Minibinder variants against an MmcQ/YjbR family protein

The target was an MmcQ/YjbR family DNA-binding protein, or possibly one domain of it. Its binding site lay mostly on strands and loops, with aromatic and aliphatic side chains alongside several basic ones.

Target sequence: MTYEDFNAFCRALPATTHVVQWGGADVWKVGGKVFAIGGWETGEPSFVFKAGEVAYEMLKEQPGLRPAPYLASRGLKWIQHYAQPGLSDDDLRAYIRRSHTIVAQGLSKKKRRELGLEVLC

Starting minibinder, 88 residues: GASKAKVDALIVELRRQDPEFNNMSDDQLEEAIRAFLAYMVKEGQIDEGGASYSIEEVARLIRENVFMGMMAVRIDKEERGLPVDPNR

Predicted structure:
């Protein structure tokens, strides 16, 4: 997955905003909260996303995936795809969409109504 | 965690090593430095006091990873419901 493909996918998710931050990374937010980051490649495009508890335990030791640096020590369940084999493009899209849902569910009921996100409950 | 005096010394040294850090506030750098140091202790690469490493050596390692440290601080605040600066 290219950063162009990643950005197009994140842009198409409901109620998202984009900033370039943290050394040129593409940072995607819903309701002002980060749900996906593209950047910090070490040879291939790299992506960070929030995982559910089951997905985190399943993904964190798979080849090309790891607990996102600096977040695991804080008890935060985020995964980085940093190398091949990693996730297929389809699976990466699915987990990024799930990350968007998990983060949106953490917004207040008022904020979700303002953003048209009630259906993600 | 690292003392305030050690954090301030690291800020000075980071800015000496790379002027790009002059574009970051002291608060931004402190948050990133503390996140990185906690990560390095967790990974067993430095001890909790950091006494075995010079300020110059630790600053070099931080310089290579500061942006991920800033990401970690922001996400931690967001998950705990703490106030965040929308421009960071």
């Amino acid at each position: 997955m290219t950063y162009e493909d990643f950005n197009a996918f994140c842009r198409a998710l409901p109620a998202t905003t984009h900033v370039v931050q943290w050394g040129g990374a593409d940072v995607w937010k819903v309701g002002g909260k980060v749900f996906a980051i593209g950047g910090w490649e070490t040879g291939e495009p790299s992506f960070v996303f929030k995982a559910g508890e089951v997905a985190y335990e399943m993904l964190k030791e798979q080849p090309g995936l790891r607990p996102a640096p600096y977040l695991a020590s804080r008890g935060l369940k985020w995964i980085q795809h940093y190398a091949q084999p990693g996730l297929s493009d389809d699976d990466l899209r699915a987990y990024i969409r799930r990350s968007h849902t998990i983060v949106a569910q953490g917004l207040s009921k008022k904020k979700r109504r303002e953003l048209g996100l009630e259906v993600l409950c | 965690g690292a003392s305030k005096a050690k954090v301030d010394a690291l800020i000075v040294e980071l800015r000496r090593q790379d002027p790009e850090f002059n574009n970051m506030s002291d608060d931004q750098l402190e948050e990133a430095i503390r996140a990185f140091l906690a990560y390095m202790v967790k990974e067993g690469q430095i001890d909790e006091g950091g006494a075995s490493y010079s300020i110059e050596e630790v600053a070099r390692l931080i310089r290579e990873n500061v942006f991920m440290g800033m990401m970690a601080v922001r996400i931690d605040k967001e998950e705990r419901g703490l106030p965040v600066d929308p421009n960071r």

All structures were modeled, and the effects on binding are computed estimates that have not been tested by experiment. The binder's fourth helix made most of the starting contacts, meeting target W22, W40, Y70 and L71, among others, while helix 3 lay against target P69, Y70 and S73. Each mutant was made from the best design so far, called the reference, and compared with it.

The first mutant, M68E, replaced a helix 4 methionine that rested against target W40, P69 and Y70. It ranked far lower than the start, and no reliable binding pose emerged. Placing a carboxylate among these rings probably cost it its water without supplying a partner for the charge.

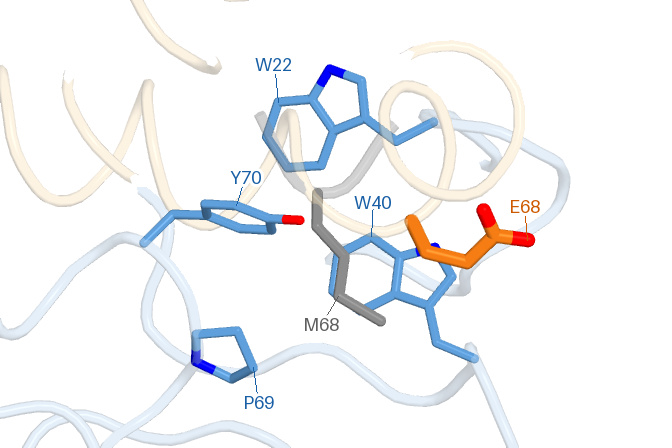
M68E overlaid on the reference pose near target W22, W40, P69 and Y70, with the old side chain gray, the new one orange and target residues blue. In every panel, a dashed line is a polar contact in that particular model; the discussion ignores those that don't recur across predictions.

R88H changed the binder's last residue, a loop arginine whose backbone hydrogen-bonded to target Q21. The calculation disfavored it and left the binder's placement uncertain. Histidine has the same backbone groups, so that contact does not readily explain the result.

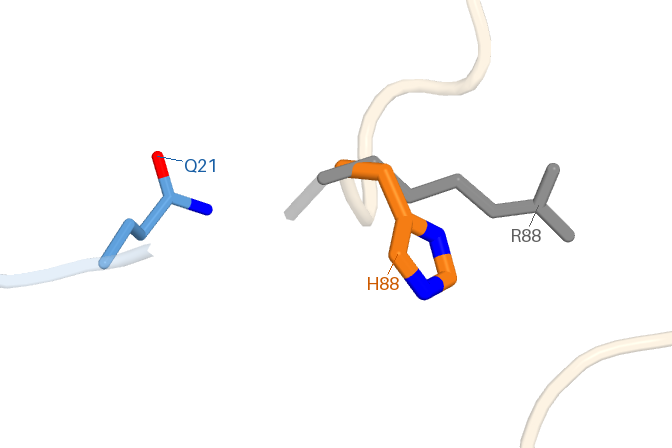
R88H beside target Q21.

In helix 4, R74N replaced a binder arginine that lay against target W22, close to the like charge of target K29. The edit was predicted to weaken binding. The complex could not be modeled with confidence, but asparagine may have been too short to cover the tryptophan ring.

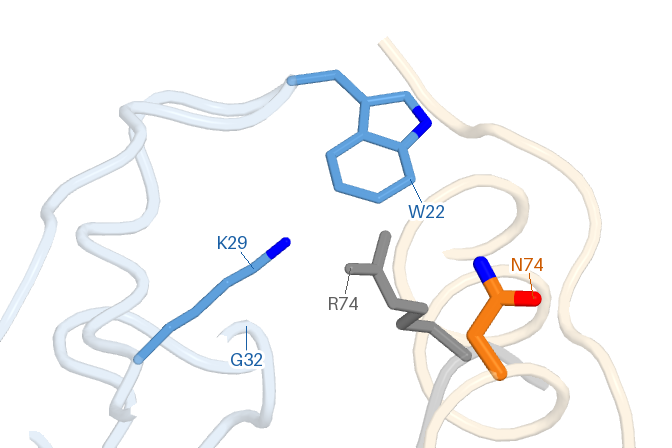
Binder R74N with target W22, K29 and G32.

R74E reversed the charge of that same binder arginine beside target W22 and K29. This mutant also ranked lower, again without a dependable pose. Since neither removing nor reversing the charge helped, arginine's contact with the ring probably mattered more than any repulsion from the lysine.

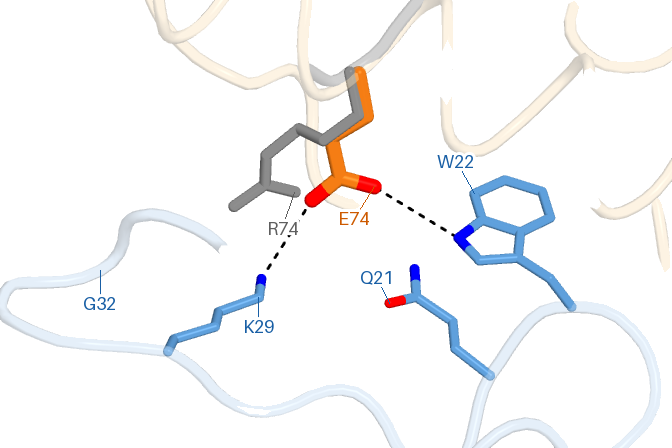
Binder R74E with target Q21, W22, K29 and G32.

K42L put leucine in place of a helix 3 lysine that touched target S73. It was strongly disfavored, and the model settled on no clear arrangement. Leucine may have suited this polar spot poorly, though so modest a contact hardly explains the size of the drop.

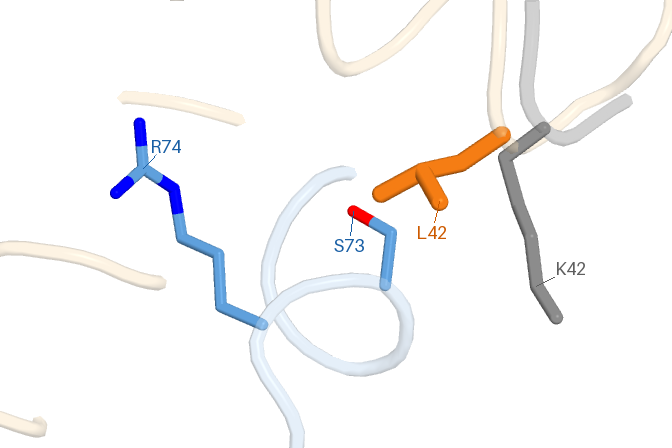
K42L overlaid on the reference pose near target S73 and R74.

E79F replaced a helix 4 glutamate that formed a salt bridge with target K50, hydrogen-bonded to target W78 and leaned on target L76. Binding was predicted to weaken greatly, with no trustworthy pose. Phenylalanine can make neither polar interaction, which was the likely cost.

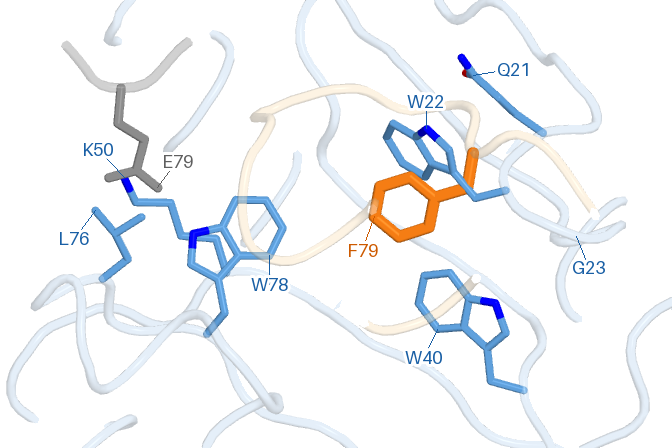
E79F overlaid on the reference pose, with target residues including K50, L76 and W78.

Next door, E78K changed a glutamate that lay against target K33, hydrogen-bonded to it through the binder backbone, and also bonded to the backbone of target V34. The mutant ranked far lower and could not be placed reliably. Lysine would probably repel K33 and could not take over as a hydrogen-bond acceptor. The starting design remained the reference.

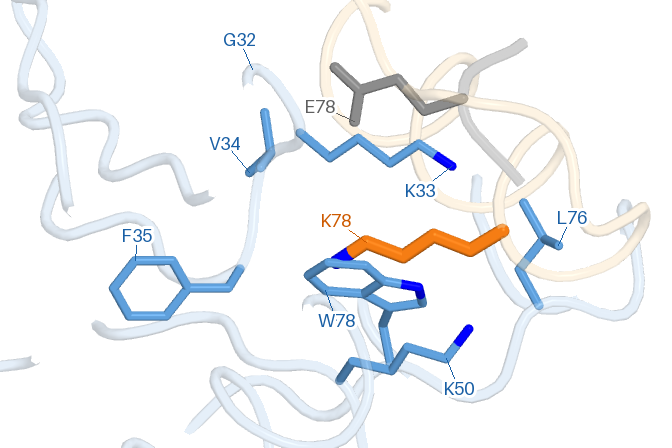
E78K overlaid on the reference pose, with target residues including K33, V34 and K50.

E64N altered a helix 4 glutamate that had no consistent contact with the target. It ranked far higher and became the reference. The asparagine rested on target W40 and hydrogen-bonded to the backbone of target W40 and E41. A neutral amide can both donate and accept hydrogen bonds, and it may have approached this stretch more easily than a negative charge could near E41.

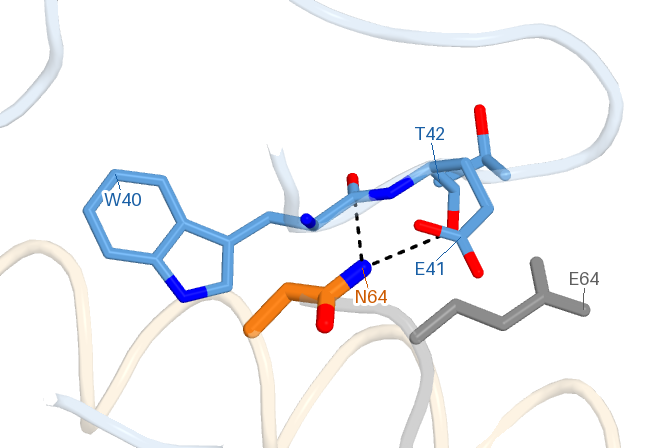
E64N near target W40, E41 and T42, with the earlier binder overlaid on the mutant's pose.

F67H exchanged a helix 4 phenylalanine that, in this reference, contacted target W22, G23 and W40. The ranking was essentially unchanged, and the edit was not kept. Histidine still met W22 and G23 but not W40, and binder R63 lost its hydrogen bond to the G23 backbone. A smaller, more polar ring was apparently enough here.

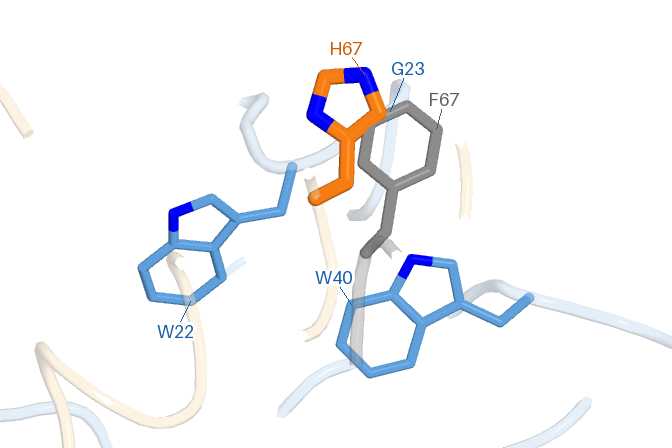
F67H with target W22, G23 and W40.

F36A trimmed a helix 3 phenylalanine that had touched target Y70 in the start but had no stable contact in the current reference. The calculation favored it, so it was carried forward with E64N. Alanine only grazed Y70. Elsewhere, binder E20 in helix 2 came against target W22 and hydrogen-bonded to the backbone of W22 and G23, while binder R63 and N64 lost their bonds to the backbone of target G23 and E41, respectively. Removing bulk may have let the binder settle differently on the site.

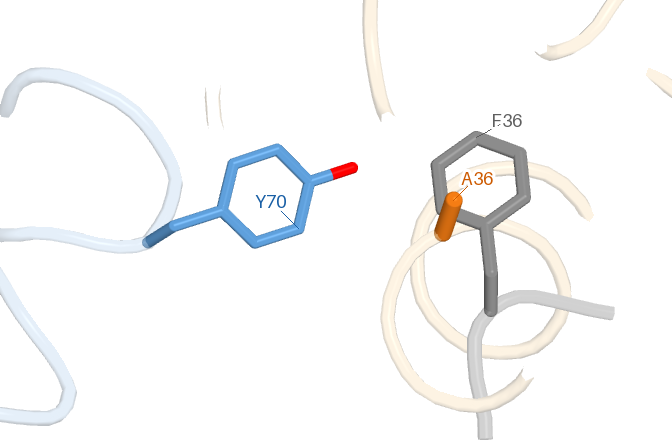
F36A near target Y70, with the earlier binder overlaid on the mutant's pose.

M24Y changed a binder loop methionine that made no lasting target contact. It was predicted to strengthen binding and joined the reference. The tyrosine hydrogen-bonded to target W22, while binder M70 eased away from that residue. The rigid ring probably held its hydroxyl out to a partner that methionine had not engaged.

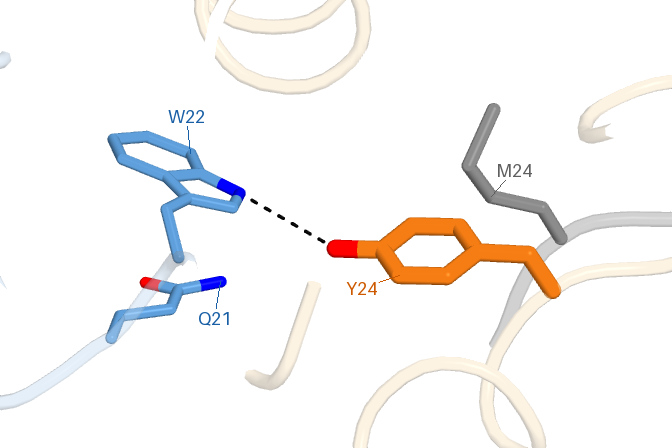
M24Y with target Q21 and W22.

M70L replaced that helix 4 methionine, which now only brushed target W22. The mutant ranked about level with the reference and was not retained. Leucine was just as marginal a contact, suggesting that this position contributed little. A salt bridge appeared between binder E31 and target R74 without any evident benefit.

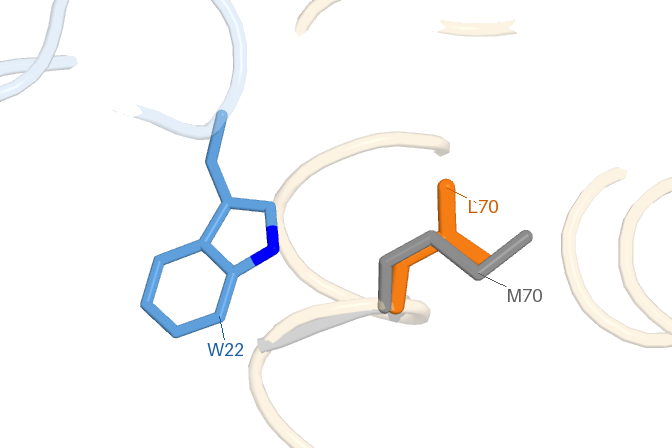
M70L beside target W22.

A36L enlarged the helix 3 alanine at the fringe of target Y70. It was heavily disfavored. Leucine did press against Y70, but binder A35 lost its contact with that ring, and binder Y39 lost both target P69 and Y70. Together with F36A, this suggested that a bulky residue here kept the rest of the binder from seating well.

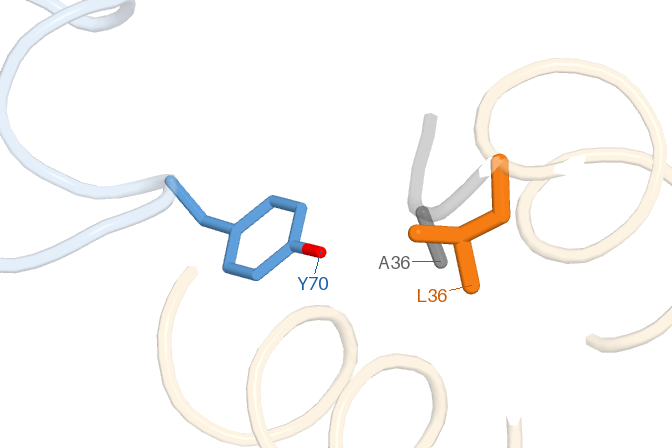
A36L beside target Y70.

F67V put valine in place of the helix 4 phenylalanine, which by then lay on target W22 and G23. Predicted binding weakened sharply. Valine touched both residues and target W40 too, while binder A35 lost target Y70, so the local contacts alone do not explain the drop. Because histidine had been tolerated, a flat ring may matter here, and the beta-branched valine may also have suited the helix poorly.

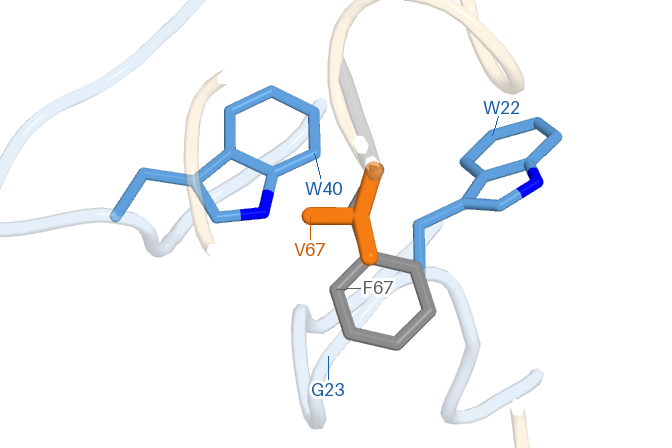
F67V with target W22, G23 and W40.

M71A shortened a helix 4 methionine that reached target W22, I37, W40 and L71. It ranked about the same, and the reference kept methionine. Alanine retained only W22 and W40, while binder E79 gained packing against target K50. Despite its broad contacts, the long side chain seemed dispensable, for reasons the model left unclear.

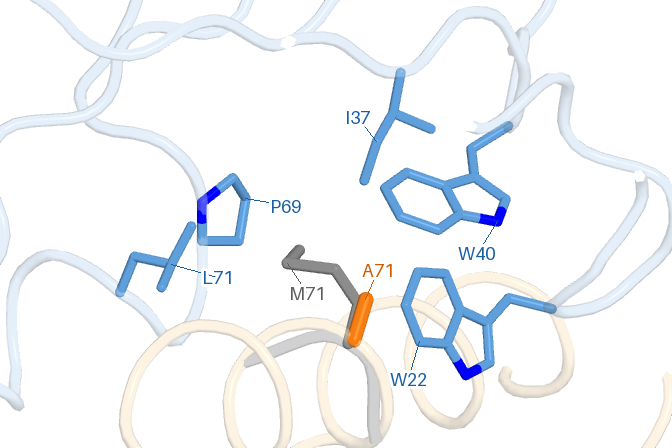
M71A with target W22, I37, W40, P69 and L71.

E78G removed the side chain of the helix 4 glutamate that engaged target K33 and the backbone of target V34. The mutant ranked far lower and gave no convincing pose. As both glycine and lysine were disfavored, losing the glutamate's own interactions was probably a shared cause, and glycine may also have loosened the helix.

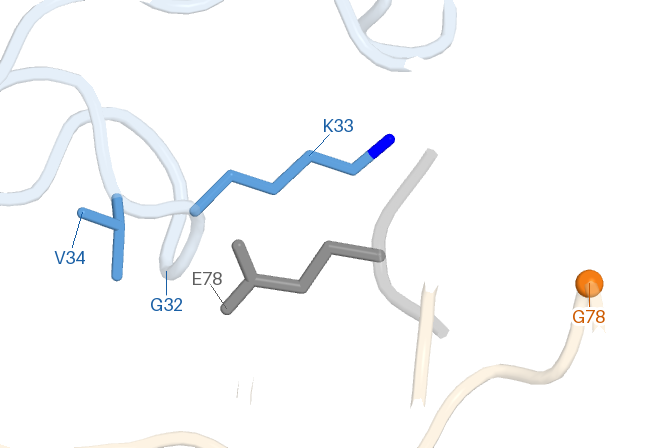
E78G overlaid on the reference pose near target G32, K33 and V34.

The best design overall was M24Y/F36A/E64N, which ranked far higher than the start and had a confidently predicted interface.

Final sequence: GASKAKVDALIVELRRQDPEFNNYSDDQLEEAIRAALAYMVKEGQIDEGGASYSIEEVARLIRNNVFMGMMAVRIDKEERGLPVDPNR

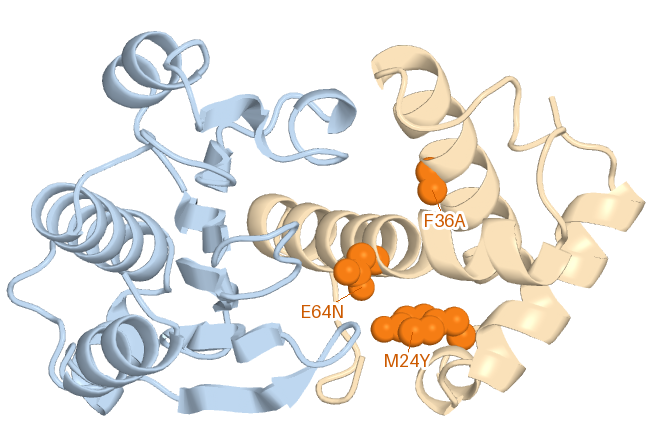
The whole final complex, with the target pale blue, the binder pale orange and the side chains of M24Y/F36A/E64N as orange spheres.

For this target, the predictions favored a helix that laid nonpolar side chains across the site's aromatic residues. Binder M68 covered target W40 and Y70, and a ring at binder position 67, either phenylalanine or histidine, met target W22 and G23. Binder R74 also lay on W22 and was preferred to asparagine or glutamate. Toward the end of that helix, the calculation favored glutamates at binder positions 78 and 79, facing target K33, V34, K50 and W78. Binder Y39, N65, A72, I75 and D76 made further contacts but were never varied, whereas positions 70 and 71 tolerated leucine and alanine, respectively.

Around this core, the predictions favored a neutral amide at binder position 64 beside target W40, a small residue at 36 near target Y70, and a tyrosine at 24 within hydrogen-bonding reach of target W22. They argued against a negative charge at binder position 64 or 68, bulk at 36, valine at 67 and the loss of either glutamate at 78 or 79, and also, for less clear reasons, against leucine at 42 and histidine at 88.